Side-chain swaps in a minibinder for a HepT-like protein

Our target is the HepT-like domain-containing protein from Halarsenatibacter silvermanii.

Here is its sequence: MQEKIEILRAEIKEDLESIKEIKSEFDDFIDHIDWENPKDNEQVIIGYKLHNFYNACENIFKNIARFFENVAENNEWHKKLLKRMKMEIEGVRPAVISHELYLILDDFRAFRHVFRHLYDGKLDWQKQKIVVDKFDRAANMMIEELEEFCDKLKEMA

And here is the minibinder we start from: SRAEREARRALDEVERDIDEQEEFDLAVIARFFRRLGKISDALKKIGNPELEERYDRIFDKLMEKIQ

Here is the predicted structure of the unmutated complex.
């Protein structure tokens, strides 16, 4: 148990470095464009980066779920993954994220679907901007709350 | 149908171009996603689940290859 917990904590911390890098690259890109009026290609790049951010978050959640759960990974498992992360599972693990972060990340999950199915190769910038405005908070909360989760895991061992 | 044949050709072409692409700068990345978006519009009008599943696999291939 203790060794497995320390391995999981190390894996989460490594994956959080990827999230920090994604955030840094996103911030740098935004700083170098007119983000209030991005060009079509810039909107696509922003969408790609938001998609990549949620993929990185989801990967962490999958690894946590696989560590604590002994069930087959089917479509229902994948659909409910994010919602399970805000829930404490009594006798198994604490909540991974707050309800507030869950609501924010759910917007990113919904955006990932939209980006995969662009209309005429273009995004609706007004809808995309809603998600962009939440990105800094989402990334910072993700890092902070996963570090707190890792601290809680250490106390369980 | 004619629309299905055209969509299959577009999927074949974009997948081949993705497979052959060696370096991905931001301009290349944007062009691929824009091409995929146009294909997605056509697939929605057709409604063929096999083509939609193939689109998803190609989309995932691009995402993985960029990284």
């Amino acid at each position: 148990m203790q060794e497995k917990i320390e391995i999981l904590r190390a894996e989460i911390k490594e994956d959080l470095e990827s999230i920090k890098e994604i955030k840094s690259e996103f911030d740098d890109f935004i700083d170098h464009i007119d983000w209030e009026n991005p060009k079509d290609n810039e909107q696509v790049i922003i969408g790609y980066k938001l998609h990549n951010f949620y993929n990185a978050c989801e990967n962490i959640f999958k690894n946590i779920a696989r560590f604590f759960e002994n069930v087959a990974e089917n479509n229902e498992w994948h659909k409910k993954l994010l919602k399970r992360m805000k829930m404490e599972i009594e006798g198994v693990r604490p909540a991974v994220i707050s309800h507030e972060l869950y609501l924010i990340l759910d917007d990113f999950r919904a955006f990932r679907h939209v980006f995969r199915h662009l209309y005429d190769g273009k995004l609706d910038w007004q809808k995309q901007k809603i998600v962009v405005d939440k990105f800094d908070r989402a990334a910072n909360m993700m890092i902070e709350e996963l570090e707190e989760f890792c601290d809680k895991l250490k106390e369980m061992a | 149908s004619r629309a299905e044949r055209e969509a299959r050709r577009a999927l074949d072409e974009v997948e081949r171009d993705i497979d052959e692409q060696e370096e991905f700068d931001l301009a290349v990345i944007a062009r691929f996603f824009r091409r995929l978006g146009k294909i997605s519009d056509a697939l929605k009008k057709i409604g063929n689940p096999e083509l939609e599943e193939r689109y998803d696999r190609i989309f995932d291939k691009l995402m993985e290859k960029i990284q």

Nobody has measured binding here; every structure and every effect we discuss comes from a model that predicts structures.

We begin with F59→Y, on the binder's third helix, and predicted affinity increases. The phenylalanine rests against the target's H51, F115 and R116. Tyrosine keeps those neighbours and adds a hydrogen bond to H51, which probably explains the gain. Elsewhere, binder I29 loses touch with target I45, and binder D41 loses its hydrogen bond to the backbone of target D120. This design becomes the current lead.

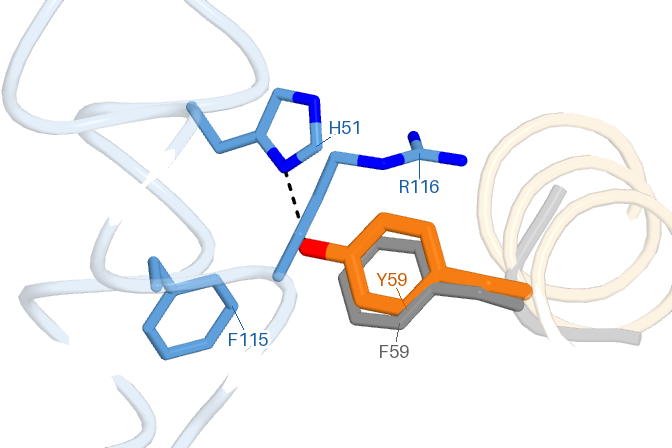
F59→Y, with the old side chain in gray, the new one in orange, and the target's H51, F115 and R116 in blue. Throughout, dashed lines are the polar contacts of just the one model drawn; some don't hold up in repeat predictions, and the text doesn't count them.

The next trial combines F33→Y and G37→N on the second helix with Y55→L on the third, and computed binding goes down sharply. In the current lead, F33 nestles among the target's V44, Y48 and F115, G37 grazes its L118 and D120, and Y55 hydrogen-bonds to the backbone of its R116. The model cannot place the variant reliably. Crowding or the missing Y55 hydroxyl could be responsible, but we cannot separate the swaps.

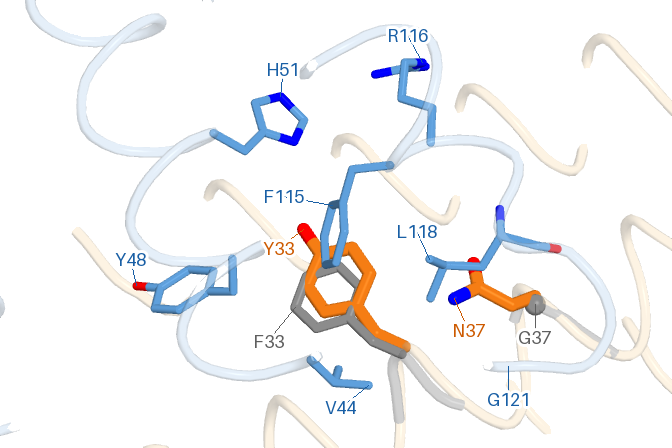
F33→Y and G37→N, laid onto the earlier design's pose, near target residues including V44, Y48, F115 and L118.

Now take M63→T, on the third helix, which is predicted to weaken binding greatly. Methionine's long, flexible side chain lies against the rings of the target's Y48 and H51. With threonine, no dependable complex emerges. Presumably a short, branched, polar residue cannot reach across the same gap.

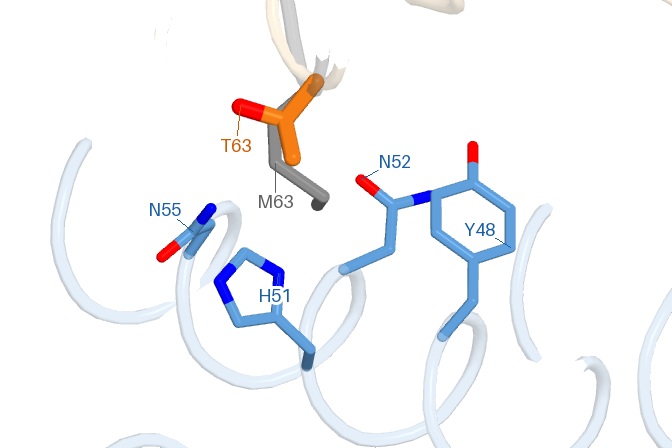
M63→T beside the target's Y48, H51, N52 and N55.

With A30→V, on the second helix, predicted affinity decreases. Alanine fits against the target's N41 and I45. Valine touches both and reaches V44 too, but binder R34 loses its own contact with that target residue. The added bulk seems to displace a neighbour, so we keep alanine.

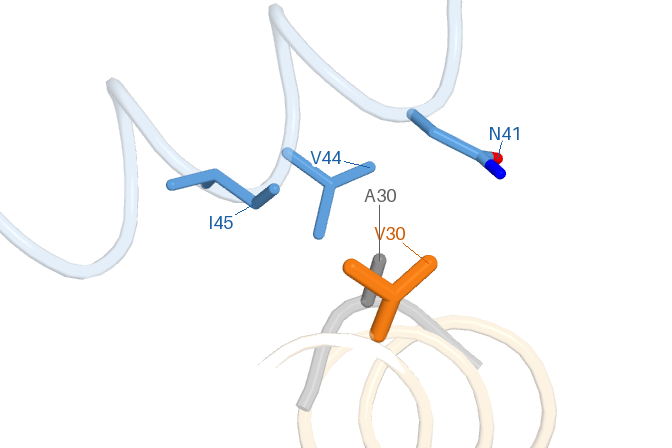
A30→V with the target's N41, V44 and I45.

Near the end of the third helix, I66→F is expected to hurt binding badly. Isoleucine leans on the target's Y48. You might imagine two aromatic rings stacking here, yet the model finds no convincing arrangement for the variant. The ring may be too large, though we have no new contacts to check that against.

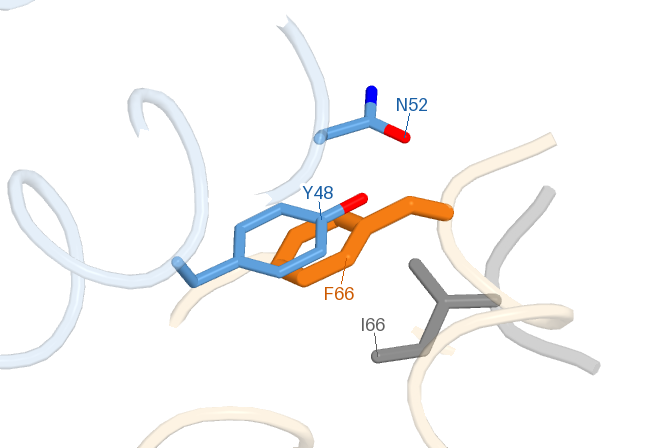
I66→F, superimposed on the earlier design's pose, with the target's Y48 and N52.

Back on the second helix, K44→L makes computed binding go down. Lysine lies along the target's H117 and donates a hydrogen bond to its backbone. Leucine has no side-chain donor and settles against the target's Y119 instead. Apparently that greasy contact does not repay what is lost.

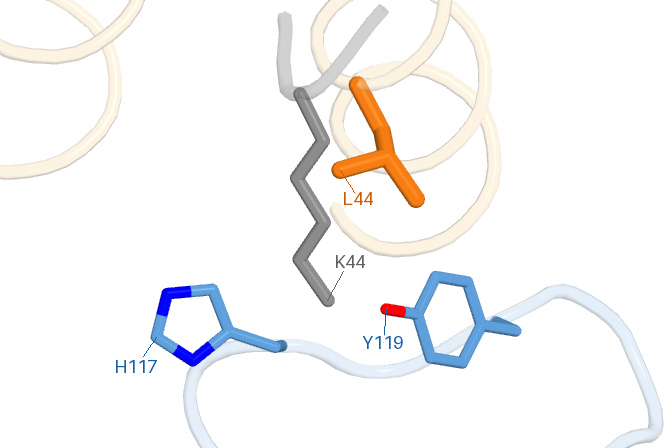
K44→L next to the target's H117 and Y119.

L26→G, earlier in the same helix, is predicted to weaken binding. Leucine covers a hydrophobic patch formed by the target's F29 and I45, whereas glycine hardly reaches I45. Binder A30 shifts from target I45 to V44, binder R34 loses V44, and binder Q67 gains packing against target N52. Lost coverage is a plausible cause, as is glycine's tendency to loosen a helix.

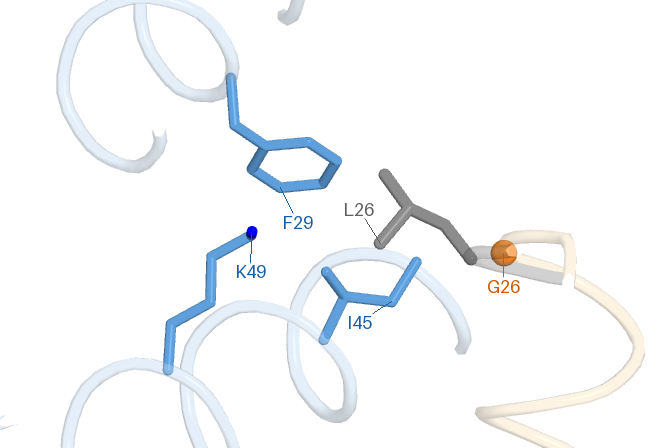
L26→G facing the target's F29, I45 and K49.

Next comes D56→Y, on the third helix, and predicted affinity is essentially unchanged. Aspartate holds the target's R116 through a salt bridge and a backbone hydrogen bond. Tyrosine instead spreads over R116, H117 and L118, and hydrogen-bonds to the L118 backbone. The binder's L43, E52 and Y55 also close in on target L118, while Y55 gives up its bond to R116. The gains and losses appear to cancel, and the current lead keeps D56.

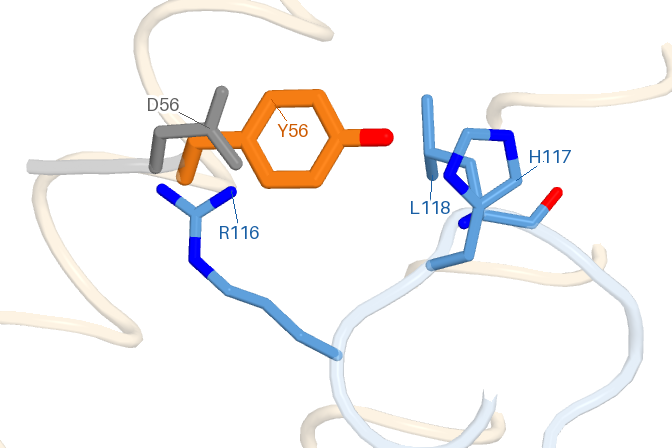
D56→Y alongside the target's R116, H117 and L118.

One turn along, we try D60→W, and predicted affinity decreases steeply. This aspartate also forms a salt bridge with the target's R116. Tryptophan removes the charge and adds a large ring, and the binder's placement becomes uncertain. Either change could matter.

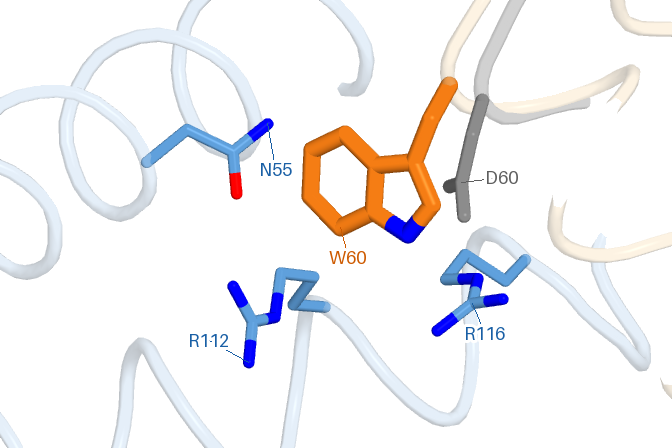
D60→W with the target's N55, R112 and R116.

We return to binder position 59 with Y59→D, which is expected to hurt binding severely. Tyrosine supplies the hydrogen bond to the target's H51 and a broad surface against H51, F115 and R116. Aspartate yields no trustworthy complex, despite the arginine nearby. Since phenylalanine also fits here, the ring is probably what this site depends on.

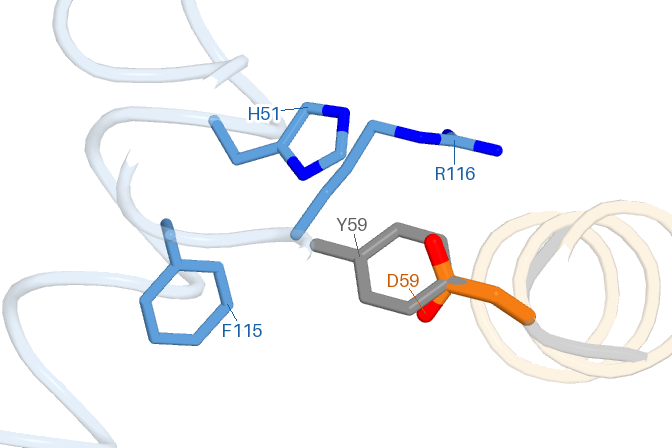
Y59→D, laid onto the earlier design's pose, among the target's H51, F115 and R116.

With A30→N, on the second helix, computed binding goes down a long way. Alanine's methyl group tucks against the target's N41 and I45, while asparagine leaves the model unsure where the binder belongs. Taken with the valine trial, this suggests a tight spot that dislikes bulk, and polar bulk especially.

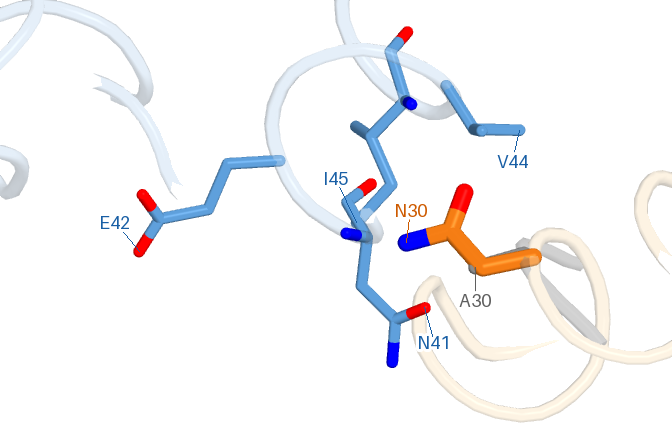
A30→N, overlaid on the earlier design's pose, with the target's N41, E42, V44 and I45.

The swap R34→K, a turn further on, leaves computed binding about where it was. In this comparison, arginine and lysine both hydrogen-bond to the target's N41 and rest on its V44. Either long, positive side chain seems able to do the job, and the current lead retains arginine.

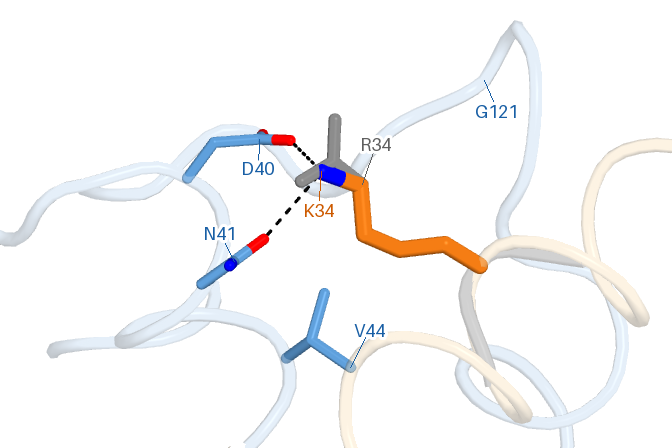
R34→K near the target's D40, N41, V44 and G121.

Still on the second helix, D41→S is predicted to strengthen binding. The binder's aspartate sits close to the target's D120, so like charges face each other. Serine is neutral and makes a hydrogen bond to D120. The likely benefit is that a repulsion gives way to an attraction. We carry S41 forward alongside Y59 in the current lead.

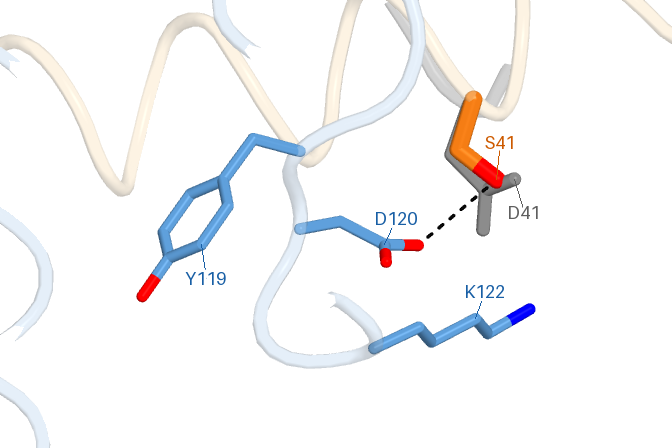
D41→S beside the target's Y119, D120 and K122.

Now L26→D, V28→A and R34→K arrive together on the second helix, and computed binding goes up. Aspartate keeps leucine's contact with the target's I45 but lets go of F29. Binder position 28 has no lasting contact before or after. Lysine stays on the target's V44 and makes a hydrogen bond to N41 that arginine lacks in this comparison. That swap alone made little difference earlier, so the contacts do not clearly explain the gain. All three enter the current lead, with none singled out for credit.

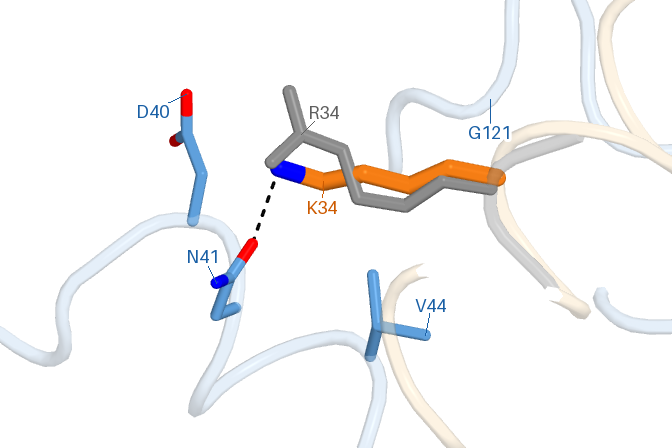
The R34→K swap from this trial, with the target's D40, N41, V44 and G121.

Another trial joins S40→K on the second helix with I66→P and Q67→I at the binder's tail, and predicted affinity decreases greatly. Serine skims the target's R116, H117 and L118, and lysine only brushes the latter pair. Proline abandons the contact that I66 makes with target Y48. The new I67 takes it over, but cannot make glutamine's hydrogen bond to target N52.

The changes spread further. Binder D26 gains a salt bridge to target K49, binder M63 meets target F115, and the backbone of binder K65 hydrogen-bonds to target Y48. Meanwhile, the binder's A30 and K34 lose target N41, and K34 also leaves V44. The binder seems to have shifted to a poorer fit, though we cannot blame any one swap. The current lead stands.

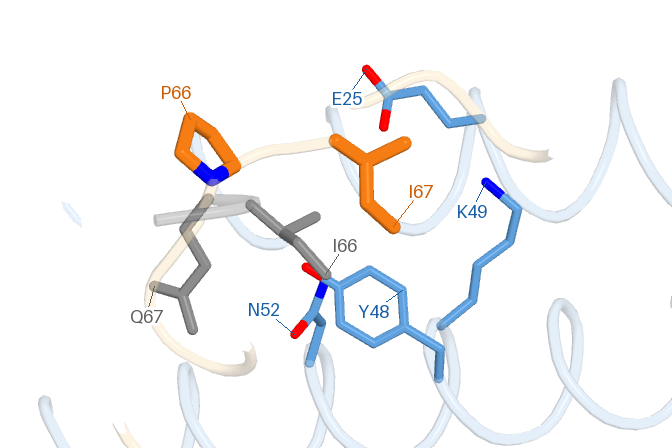
Q67→I and I66→P, with the old binder laid onto the new pose, near the target's E25, Y48, K49 and N52.

Together, F33→Q, K38→R and S40→R on the second helix are predicted to weaken binding drastically. F33 occupies the hydrophobic patch of target V44, Y48 and F115. K38 only glances off target G121, and S40 off R116, H117 and L118. The variant has no reliable docked position. Losing the phenyl ring is the natural suspect, but this trial does not isolate it.

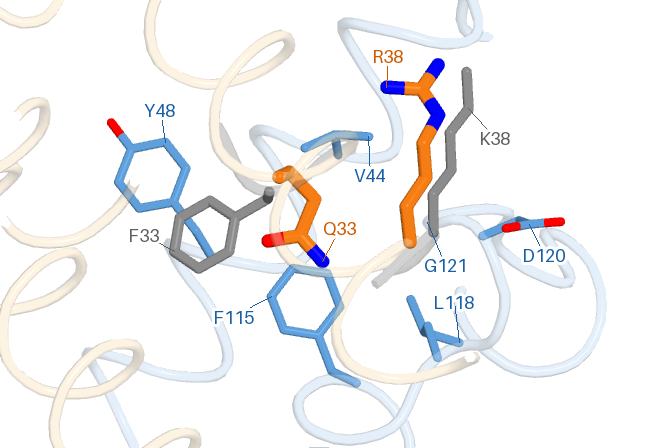
F33→Q and K38→R with the target's V44, Y48, F115, L118, D120 and G121.

So the best design carries L26→D, V28→A, R34→K, D41→S and F59→Y. Its computed binding is far better than at the start, and the model is confident about its interface.

Here is its sequence: SRAEREARRALDEVERDIDEQEEFDDAAIARFFKRLGKISSALKKIGNPELEERYDRIYDKLMEKIQ

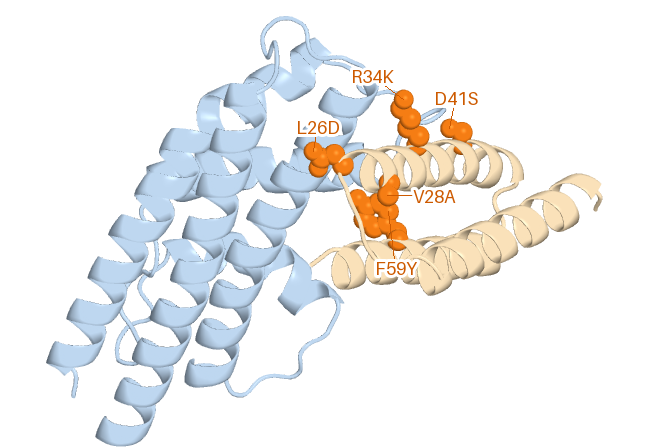
The whole final complex, with the target in pale blue, the binder in pale orange, and side chains that differ from the start as orange spheres.

What, then, does this target want? The predictions favor a hydrophobic face built from the binder's second and third helices. Binder F33 covers target V44, Y48 and F115, and the binder's I29, M63 and I66 gather around that same Y48. Binder position 59 does best with tyrosine, whose ring fills the site while its hydroxyl can reach target H51. Binder position 30 does best with a small alanine.

Around that face, the predictions favor matched polar partners: binder D56 and D60 for target R116, lysine or arginine at binder position 34 for target N41, binder K44 for the backbone of target H117, and a neutral serine at binder position 41 opposite target D120. The binder's Y55 and Q67 add hydrogen bonds, though neither is tested alone. Position 56 also accepts tyrosine, and position 26 seems to need a side chain that reaches target I45.

The predictions argue against extra bulk at binder positions 30, 60 and 66, short polar replacements at 59 and 63, glycine at 26, leucine at 44, and a negative charge facing the target's D120. More tentatively, since those swaps come only in groups, they favor leaving F33 alone and keeping proline out of the binder's tail.